The target is the ribonuclease VapC.

Target sequence: MVKALFDTNILIDYLGGVESARTELGRYDYRAISTISWMEVLVGTSSHDEAAMRAWLSSFDVIALDEAVANRAVTIRQERRIRLPDAIVWASAQVNGLLLVSRNTKDFPATEPGVRVPYQI

Starting nanobody, numbered sequentially rather than by an antibody scheme: QVQLQESGGGSVQAGGSLRLSCVASGSITLFVTTDWYRQAPGKQRELVAGISYLGRTRYGDFVKGRFTISRDNAKNTVYLQMDSLKPEDTAVYYCAATDIRNFPPDDYYWGHGTQVTVSS

In silico complex, binder last:
Amino acid sequence: MVKALFDTNILIDYLGGVESARTELGRYDYRAISTISWMEVLVGTSSHDEAAMRAWLSSFDVIALDEAVANRAVTIRQERRIRLPDAIVWASAQVNGLLLVSRNTKDFPATEPGVRVPYQI
Amino acid sequence: QVQLQESGGGSVQAGGSLRLSCVASGSITLFVTTDWYRQAPGKQRELVAGISYLGRTRYGDFVKGRFTISRDNAKNTVYLQMDSLKPEDTAVYYCAATDIRNFPPDDYYWGHGTQVTVSS
């Protein structure tokens, strides 16, 4: 069974009503997000919606920025011209053996092992 | 559980206007999508319009700018303004919503529908 980690853009697409995002999220029995994506969704969330949004984000396995993820993110940043938040997203997927699902082909090329680009908008 | 109630349907002459309302029992700001669907007798149900959590709207191709979806969060209501109505718009109109609190995203809540009849 394929286990997935979703980049922020997939979550925002879902909240924006993009049918392809809804379909993609429903494809997997196990769904994870990085701490980065958790933060990025919440900074855009009103205080009125915060409790419900936190509950929704809790339905994902939220991958902590622990020492293993941090060390891998440092290596990714050193080897590539990728901003540190995106390196942490990628590291979160790599350390945990998860398929990275993202529309960000600039930082996460579809040719890389363990990267999936599920749709275009 | 979320309950949806449509209103505002009725009979109107071709070229006229109607405004449909969908009132939710819970906060509509937590719906991932709120959509209007319609179904005429003997036909498949089809999307008329939708509005997302982020406020992005979408319309069925047949709408061609005649309808406008909007929401009023304070009233927990989503509206469908229907202008330039045609006899082929005659159908039962249903409100449907997905709630962010119900995940994975396969669960929809449906209203009971409101009849729209457009006479020549």
């Amino acid at each position: 069974m394929v286990k997935a980690l979703f980049d922020t853009n997939i979550l925002i697409d879902y909240l924006g009503g993009v049918e392809s995002a809804r379909t993609e999220l429903g494809r997997y029995d196990y769904r994870a997000i990085s701490t980065i994506s958790w933060m990025e969704v919440l900074v855009g969330t009103s205080s009125h919606d915060e409790a419900a949004m936190r509950a929704w984000l809790s339905s994902f396995d939220v991958i902590a920025l622990d020492e293993a993820v941090a060390n891998r993110a440092v290596t990714i940043r050193q080897e590539r011209r990728i901003r540190l938040p995106d390196a942490i997203v990628w590291a979160s997927a790599q350390v945990n053996g998860l398929l990275l699902v993202s529309r960000n082909t600039k930082d996460f090329p579809a040719t890389e092992p363990g990267v999936r680009v599920p749709y275009q908008i | 559980q979320v309950q949806l109630q449509e209103s505002g349907g009725g009979s109107v002459q071709a070229g006229g206007s109607l405004r449909l309302s969908c009132v939710a029992s819970g906060s509509i700001t937590l719906f991932v999508t709120t959509d209007w669907y319609r179904q005429a007798p003997g036909k498949q149900r089809e999307l008329v319009a939708g509005i997302s959590y982020l406020g992005r709207t979408r319309y069925g191709d047949f709408v061609k700018g005649r309808f406008t979806i909007s929401r009023d969060n304070a009233k927990n209501t989503v509206y469908l303004q229907m202008d330039s109505l045609k006899p082929e718009d005659t159908a039962v109109y249903y409100c449907a919503a997905t709630d962010i609190r119900n995940f994975p995203p396969d669960d929809y809540y449906w209203g009971h529908g409101t009849q729209v009849t457009v006479s020549s």

All structures and changes in binding described here come from a computational model, and none has been measured.

Step 1 makes three substitutions in the starting nanobody, our first reference: Y to W at position 53 and L to F at position 54, in CDR2, and F to H at position 103, in CDR3. In a word, predicted binding is worse, and by a wide margin. Binder residues 53 and 54 lose their backbone hydrogen bonds to target L15, and binder S52 loses its bond to target G16, which suggests that the larger rings displace CDR2. H103 keeps target Y14 but gives up L25, R31 and W56. Either loop could account for the loss.

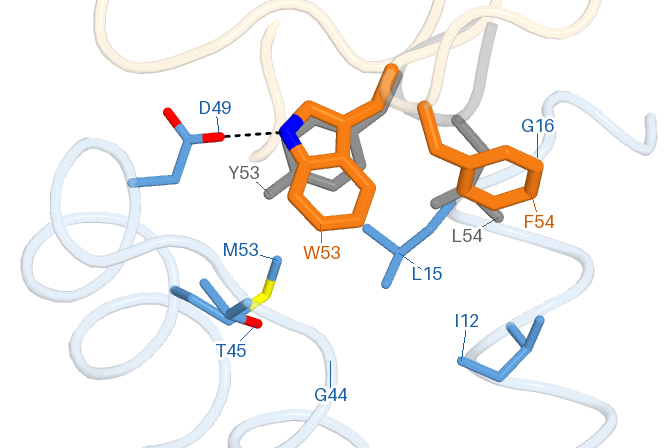
Y to W at position 53 and L to F at position 54, with old side chains in gray, new ones in orange, and target residues including L15, G16 and D49 in blue. Throughout, dashed lines are the polar contacts of just the one model drawn; the text counts only contacts that most of the models share.

Step 2 tries S to R at position 27, S to Y at position 52 and R to L at position 101. Assessed by the model, this binder underperforms the reference. Position 27, in CDR1, makes no steady contact in either form. Y52 lies against target G16 and G17 but lacks serine's hydrogen bond, and binder Y53 loses its backbone bond to target L15. New contacts, including L101 against target A55 and W56, apparently do not compensate.

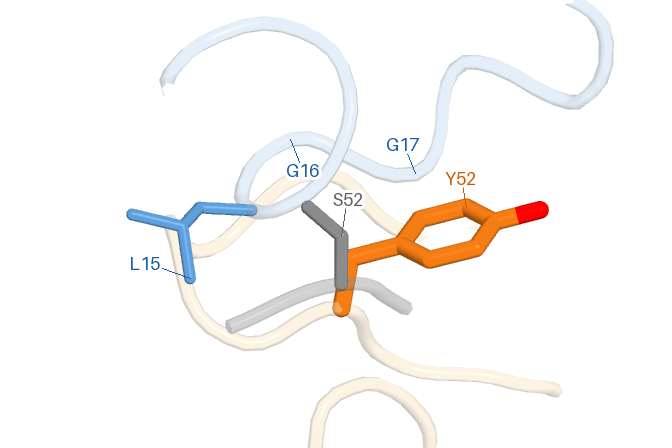
S to Y at position 52, beside target L15, G16 and G17.

Step 3 combines S to I at position 52, L to Y at position 54 and P to S at position 105. Swapped into the reference, these substitutions severely impair predicted binding. S105 gains a backbone hydrogen bond to target R22, but I52 cannot make serine's bond to target G16, and Y54 loses contact with that glycine. Binder Y53 again loses its backbone bond to target L15, so added bulk in CDR2 is a plausible cause.

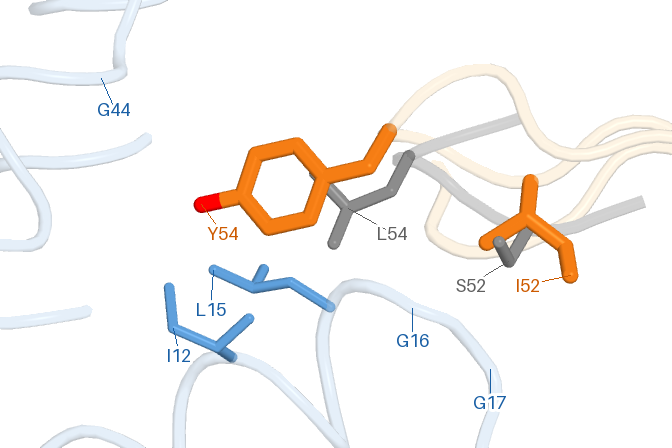
L to Y at position 54 and S to I at position 52, near target I12, L15 and G16.

Step 4 introduces L to Y at position 30, Y to R at position 53 and F to Y at position 103. The computed effect on binding, judged against the reference, is a large reduction. Originally, binder L30 touches target D49 and A52, Y53 lies against L15, D49 and M53, and F103 meets the patch around L25. The variant cannot be placed reliably on the target, so we cannot tell what becomes of these contacts or which substitution is responsible.

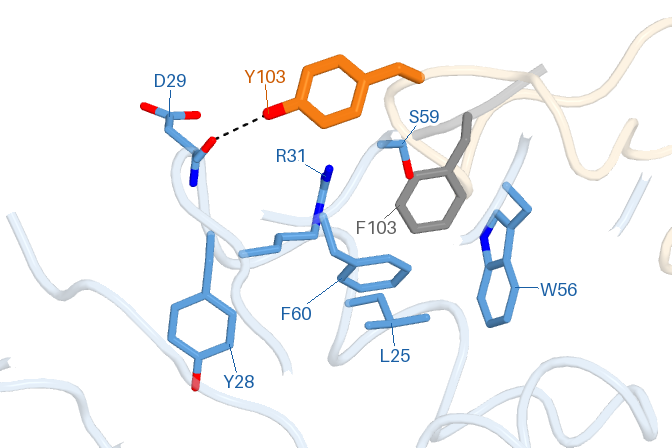
F to Y at position 103, with target L25, R31, W56 and F60.

Step 5 makes S to D at position 52, R to Q at position 58 and Y to K at position 108. The bottom line is much poorer predicted binding. Of the original residues, only S52 touches the target steadily, at G16. A carboxylate might be poorly tolerated so near the target's backbone, but the model again finds no dependable binding arrangement, and this remains a guess.

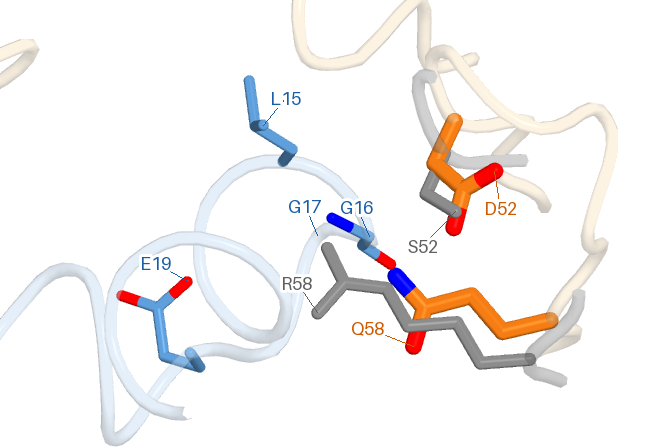
S to D at position 52 and R to Q at position 58, with target G16, G17 and E19.

Step 6 tries I to V at position 28, L to I at position 30 and S to A at position 52. Summed up in a word, the prediction is better. Binder I30 retains leucine's contacts with target D49 and A52 and also reaches M53, perhaps because its branching fits this helix more closely. Binder A52 stays against target G16 without the hydrogen bond, while position 28 has no steady contact before or after. This step alone cannot divide the credit, and all three substitutions enter the new reference.

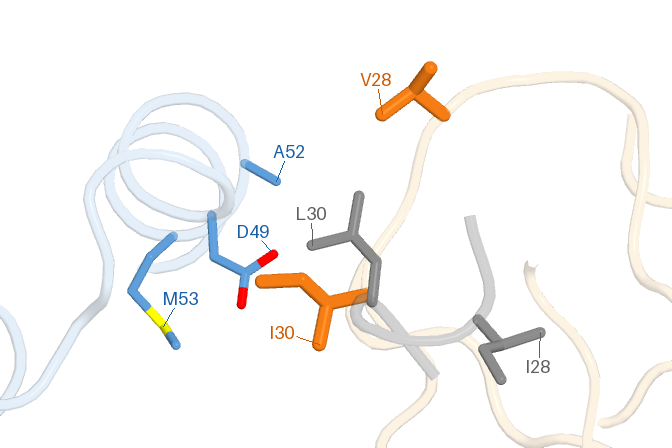
L to I at position 30 and I to V at position 28, with target D49, A52 and M53.

Step 7 makes a single substitution, A to L at position 52. On assessment, the binder is predicted to fall short of the reference. Alanine rests on target G16, whereas leucine meets G17 instead, and binder Y53 and L54 lose their backbone hydrogen bonds to target L15. Glycine has no side chain and allows a very close approach. We can infer that a large residue at binder position 52 acts as a wedge, holding the backbones apart.

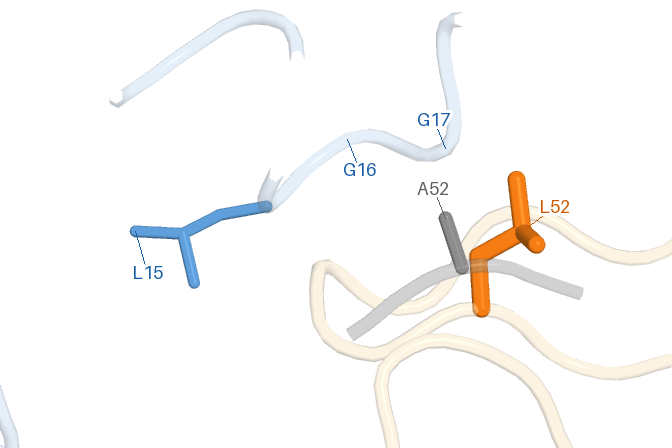
A to L at position 52, beside target L15, G16 and G17.

Step 8 combines I to L at position 30, Y to F at position 53 and F to R at position 103. Placed in the reference, these changes sharply weaken modelled binding. L30 touches only target A52. F53 preserves the ring's packing and the backbone bond, but has no hydroxyl to offer target D49. R103 bonds to the backbone of target Y28 and D29, yet leaves L25 and brings a positive charge close to R31. Lost packing, the missing hydroxyl and repulsion may all contribute.

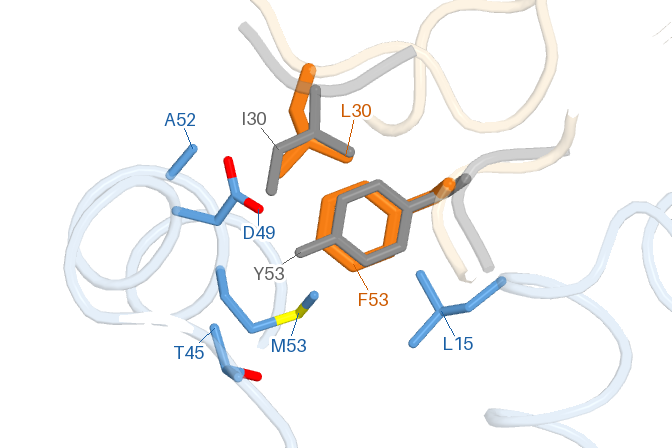
Y to F at position 53 and I to L at position 30, near target L15, D49, A52 and M53.

Step 9 introduces Y to L at position 53, L to K at position 54 and I to M at position 100. Relative to the reference, the expected effect is a steep drop in binding. L53 only grazes target L15, D49 and M53, where tyrosine sits snugly. K54 reaches the backbone of target G44 but leaves G16, and M100 gains a backbone bond to target Y14 but leaves L15. Thinner packing around target L15 seems to outweigh the new polar contacts.

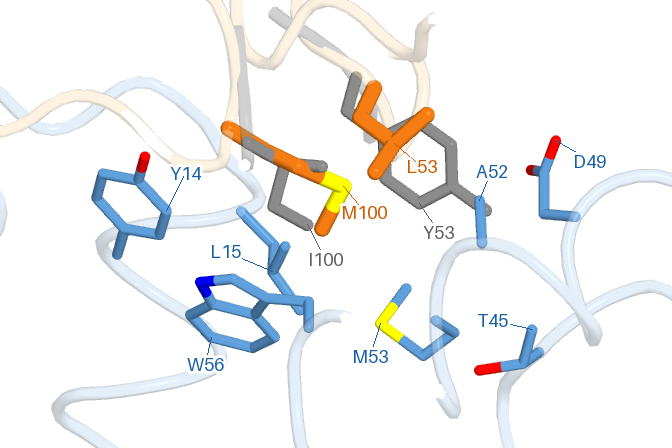
I to M at position 100 and Y to L at position 53, with target Y14, L15, M53 and W56.

Step 10 tries A to S at position 52, restoring the starting residue. The bottom line is that predicted binding is about the same, and the reference keeps alanine. Serine touches target G16 as alanine does and recovers the hydrogen bond to its backbone. Small size therefore seems to matter more than that bond, and the gain in step 6 probably comes from the CDR1 substitutions.

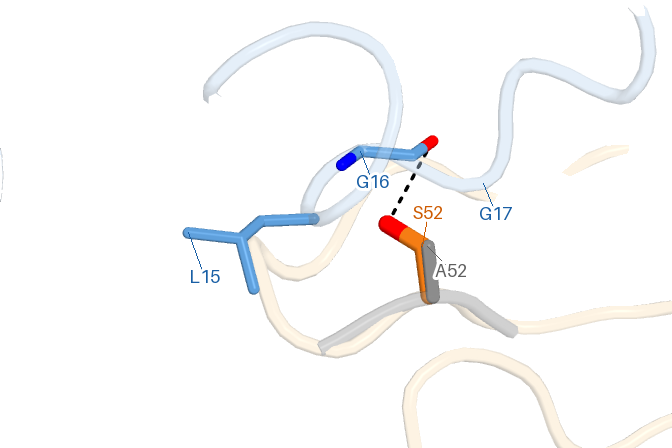
A to S at position 52, beside target L15, G16 and G17.

Step 11 makes Y to I at position 53. Put briefly, the prediction is far worse. Isoleucine still touches target L15 but loses the backbone bond to it, along with all contact with D49 and M53. The disturbance spreads, as binder L54 loses its own bond to L15 and binder I30 parts from M53. A short, branched side chain apparently cannot span this site as tyrosine does.

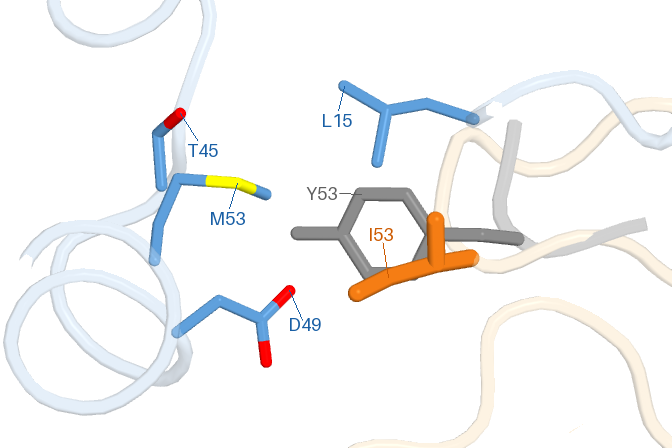
Y to I at position 53, with target L15, T45, D49 and M53.

Step 12 tries F to Y at position 103 on its own. As assessed by the model, the binder outperforms the reference. The ring keeps target L25 and R31, adds Y14 and G26, and now forms a hydrogen bond with W56. Nearby, binder T98 meets target R22 and binder R101 bonds to the backbone of target A55. The hydroxyl plausibly anchors the ring and helps settle CDR3. Y103 is carried forward, and the loss in step 4 now looks attributable to the accompanying substitutions.

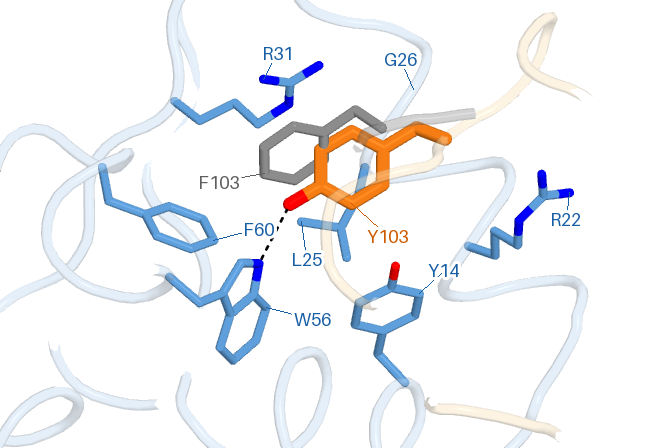
F to Y at position 103, among target Y14, L25, G26, R31 and W56.

Step 13 introduces Y to K at position 53. Swapped into the reference, lysine greatly impairs predicted binding. It forms a salt bridge with target D49, but tyrosine's packing on L15, D49 and M53 disappears, as does the backbone bond to L15. Pairing opposite charges appears to be a poor trade for a ring that fills the site and already hydrogen bonds to the acid.

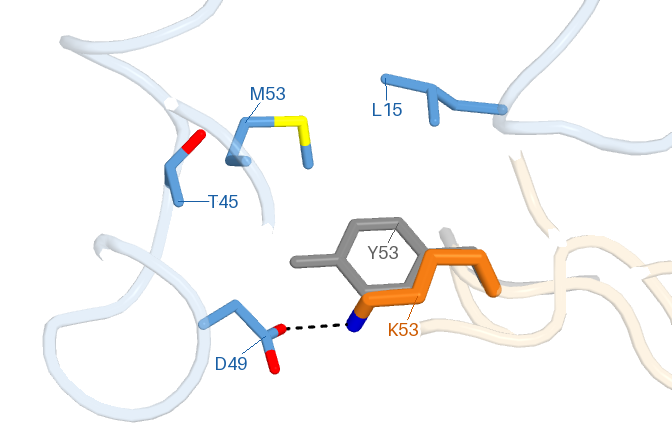
Y to K at position 53, with target L15, T45, D49 and M53.

Step 14 combines I to V at position 30, R to K at position 101 and Y to W at position 103. Judged against the reference, the computed effect is a large reduction in binding. V30 exchanges target M53 for D49, and K101 merely brushes target A55, where arginine makes a hydrogen bond. W103 touches target W56 without bonding to it and loses Y14 and G26. Binder P104 and D106 also lose their contacts with target R22. The larger ring may shift CDR3, although its effect is not isolated.

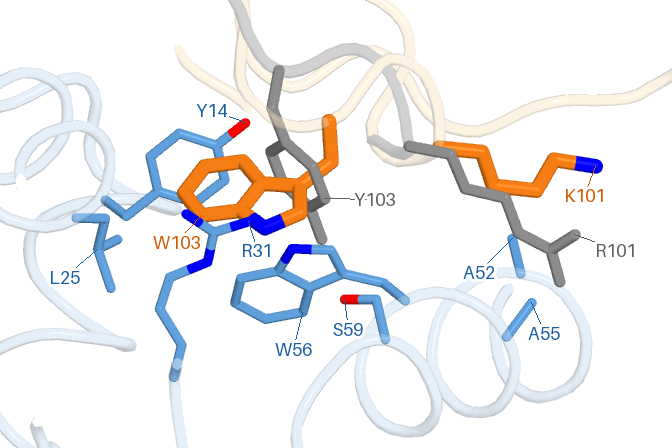
Y to W at position 103 and R to K at position 101, with the old binder laid onto the new pose, near target L25, R31, A55 and W56.

Step 15 makes R to N at position 56, P to S at position 104 and Y to D at position 108. The bottom line is improved predicted binding, and all three are carried forward. D108 forms a salt bridge with target R22 and S104 makes a backbone hydrogen bond to it, where the old residues simply lie against it. N56 touches target G16 without arginine's hydrogen bond, and binder R58 gains a salt bridge with target E19. Binder R101 and D106 lose hydrogen bonds, but better charge pairing may more than repay them.

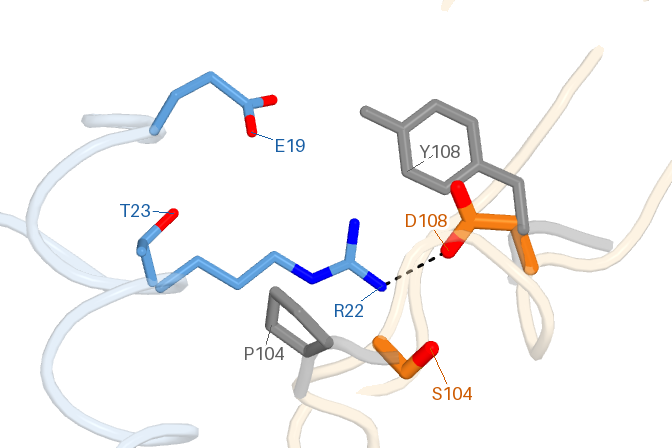
P to S at position 104 and Y to D at position 108, with target E19, R22 and T23.

Step 16 tries F to L at position 31, T to N at position 98 and P to G at position 105. In a word, the predicted effect is neutral, so the reference stands. Binder position 31 makes no steady contact in either form, and position 105 only skims target R22. N98 loses threonine's contact with R22, the salt bridge from binder R58 disappears, and binder I100 leaves target M53, while a backbone bond to R22 passes from binder N102 to Y103. The contacts do not explain why these losses cost so little.

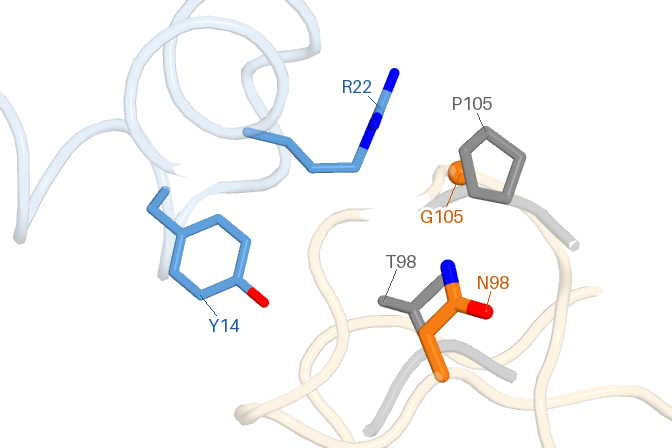
T to N at position 98 and P to G at position 105, with target Y14 and R22.

The best design overall is the one from step 15, which also carries the substitutions from steps 6 and 12. It is predicted to bind far better than the starting nanobody, and its interface is modelled with confidence.

Final sequence: QVQLQESGGGSVQAGGSLRLSCVASGSVTIFVTTDWYRQAPGKQRELVAGIAYLGNTRYGDFVKGRFTISRDNAKNTVYLQMDSLKPEDTAVYYCAATDIRNYSPDDDYWGHGTQVTVSS

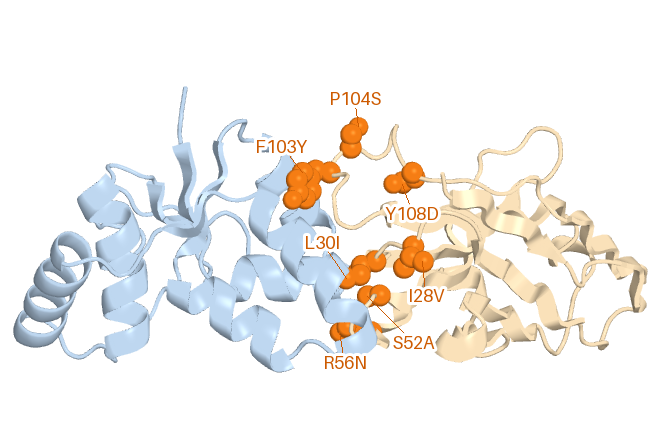
The whole final complex, with the target in pale blue, the binder in pale orange and side chains that differ from the start as orange spheres.

What, then, does VapC want from a binder? In CDR2, the predictions favor a backbone that runs close to target L15 and G16, with a small residue, A or S, at binder position 52 and L retained at 54. Above all they favor Y at 53, which covers target L15 and M53 while hydrogen bonding to D49. Binder I30 and I100 add hydrophobic packing around target M53. In CDR3, they favor Y at 103, with its ring against target Y14, L25 and R31 and a hydrogen bond to W56. Polar partners for target R22, namely binder S104 and D108, are favored as a group with N56.

The predictions argue against bulk at binder position 52 and against replacing Y53, even to gain a salt bridge. Designs with F, Y or K at 54, or with H, R or W at 103, also fare poorly in the model, though those substitutions always come with others and the warning is less certain.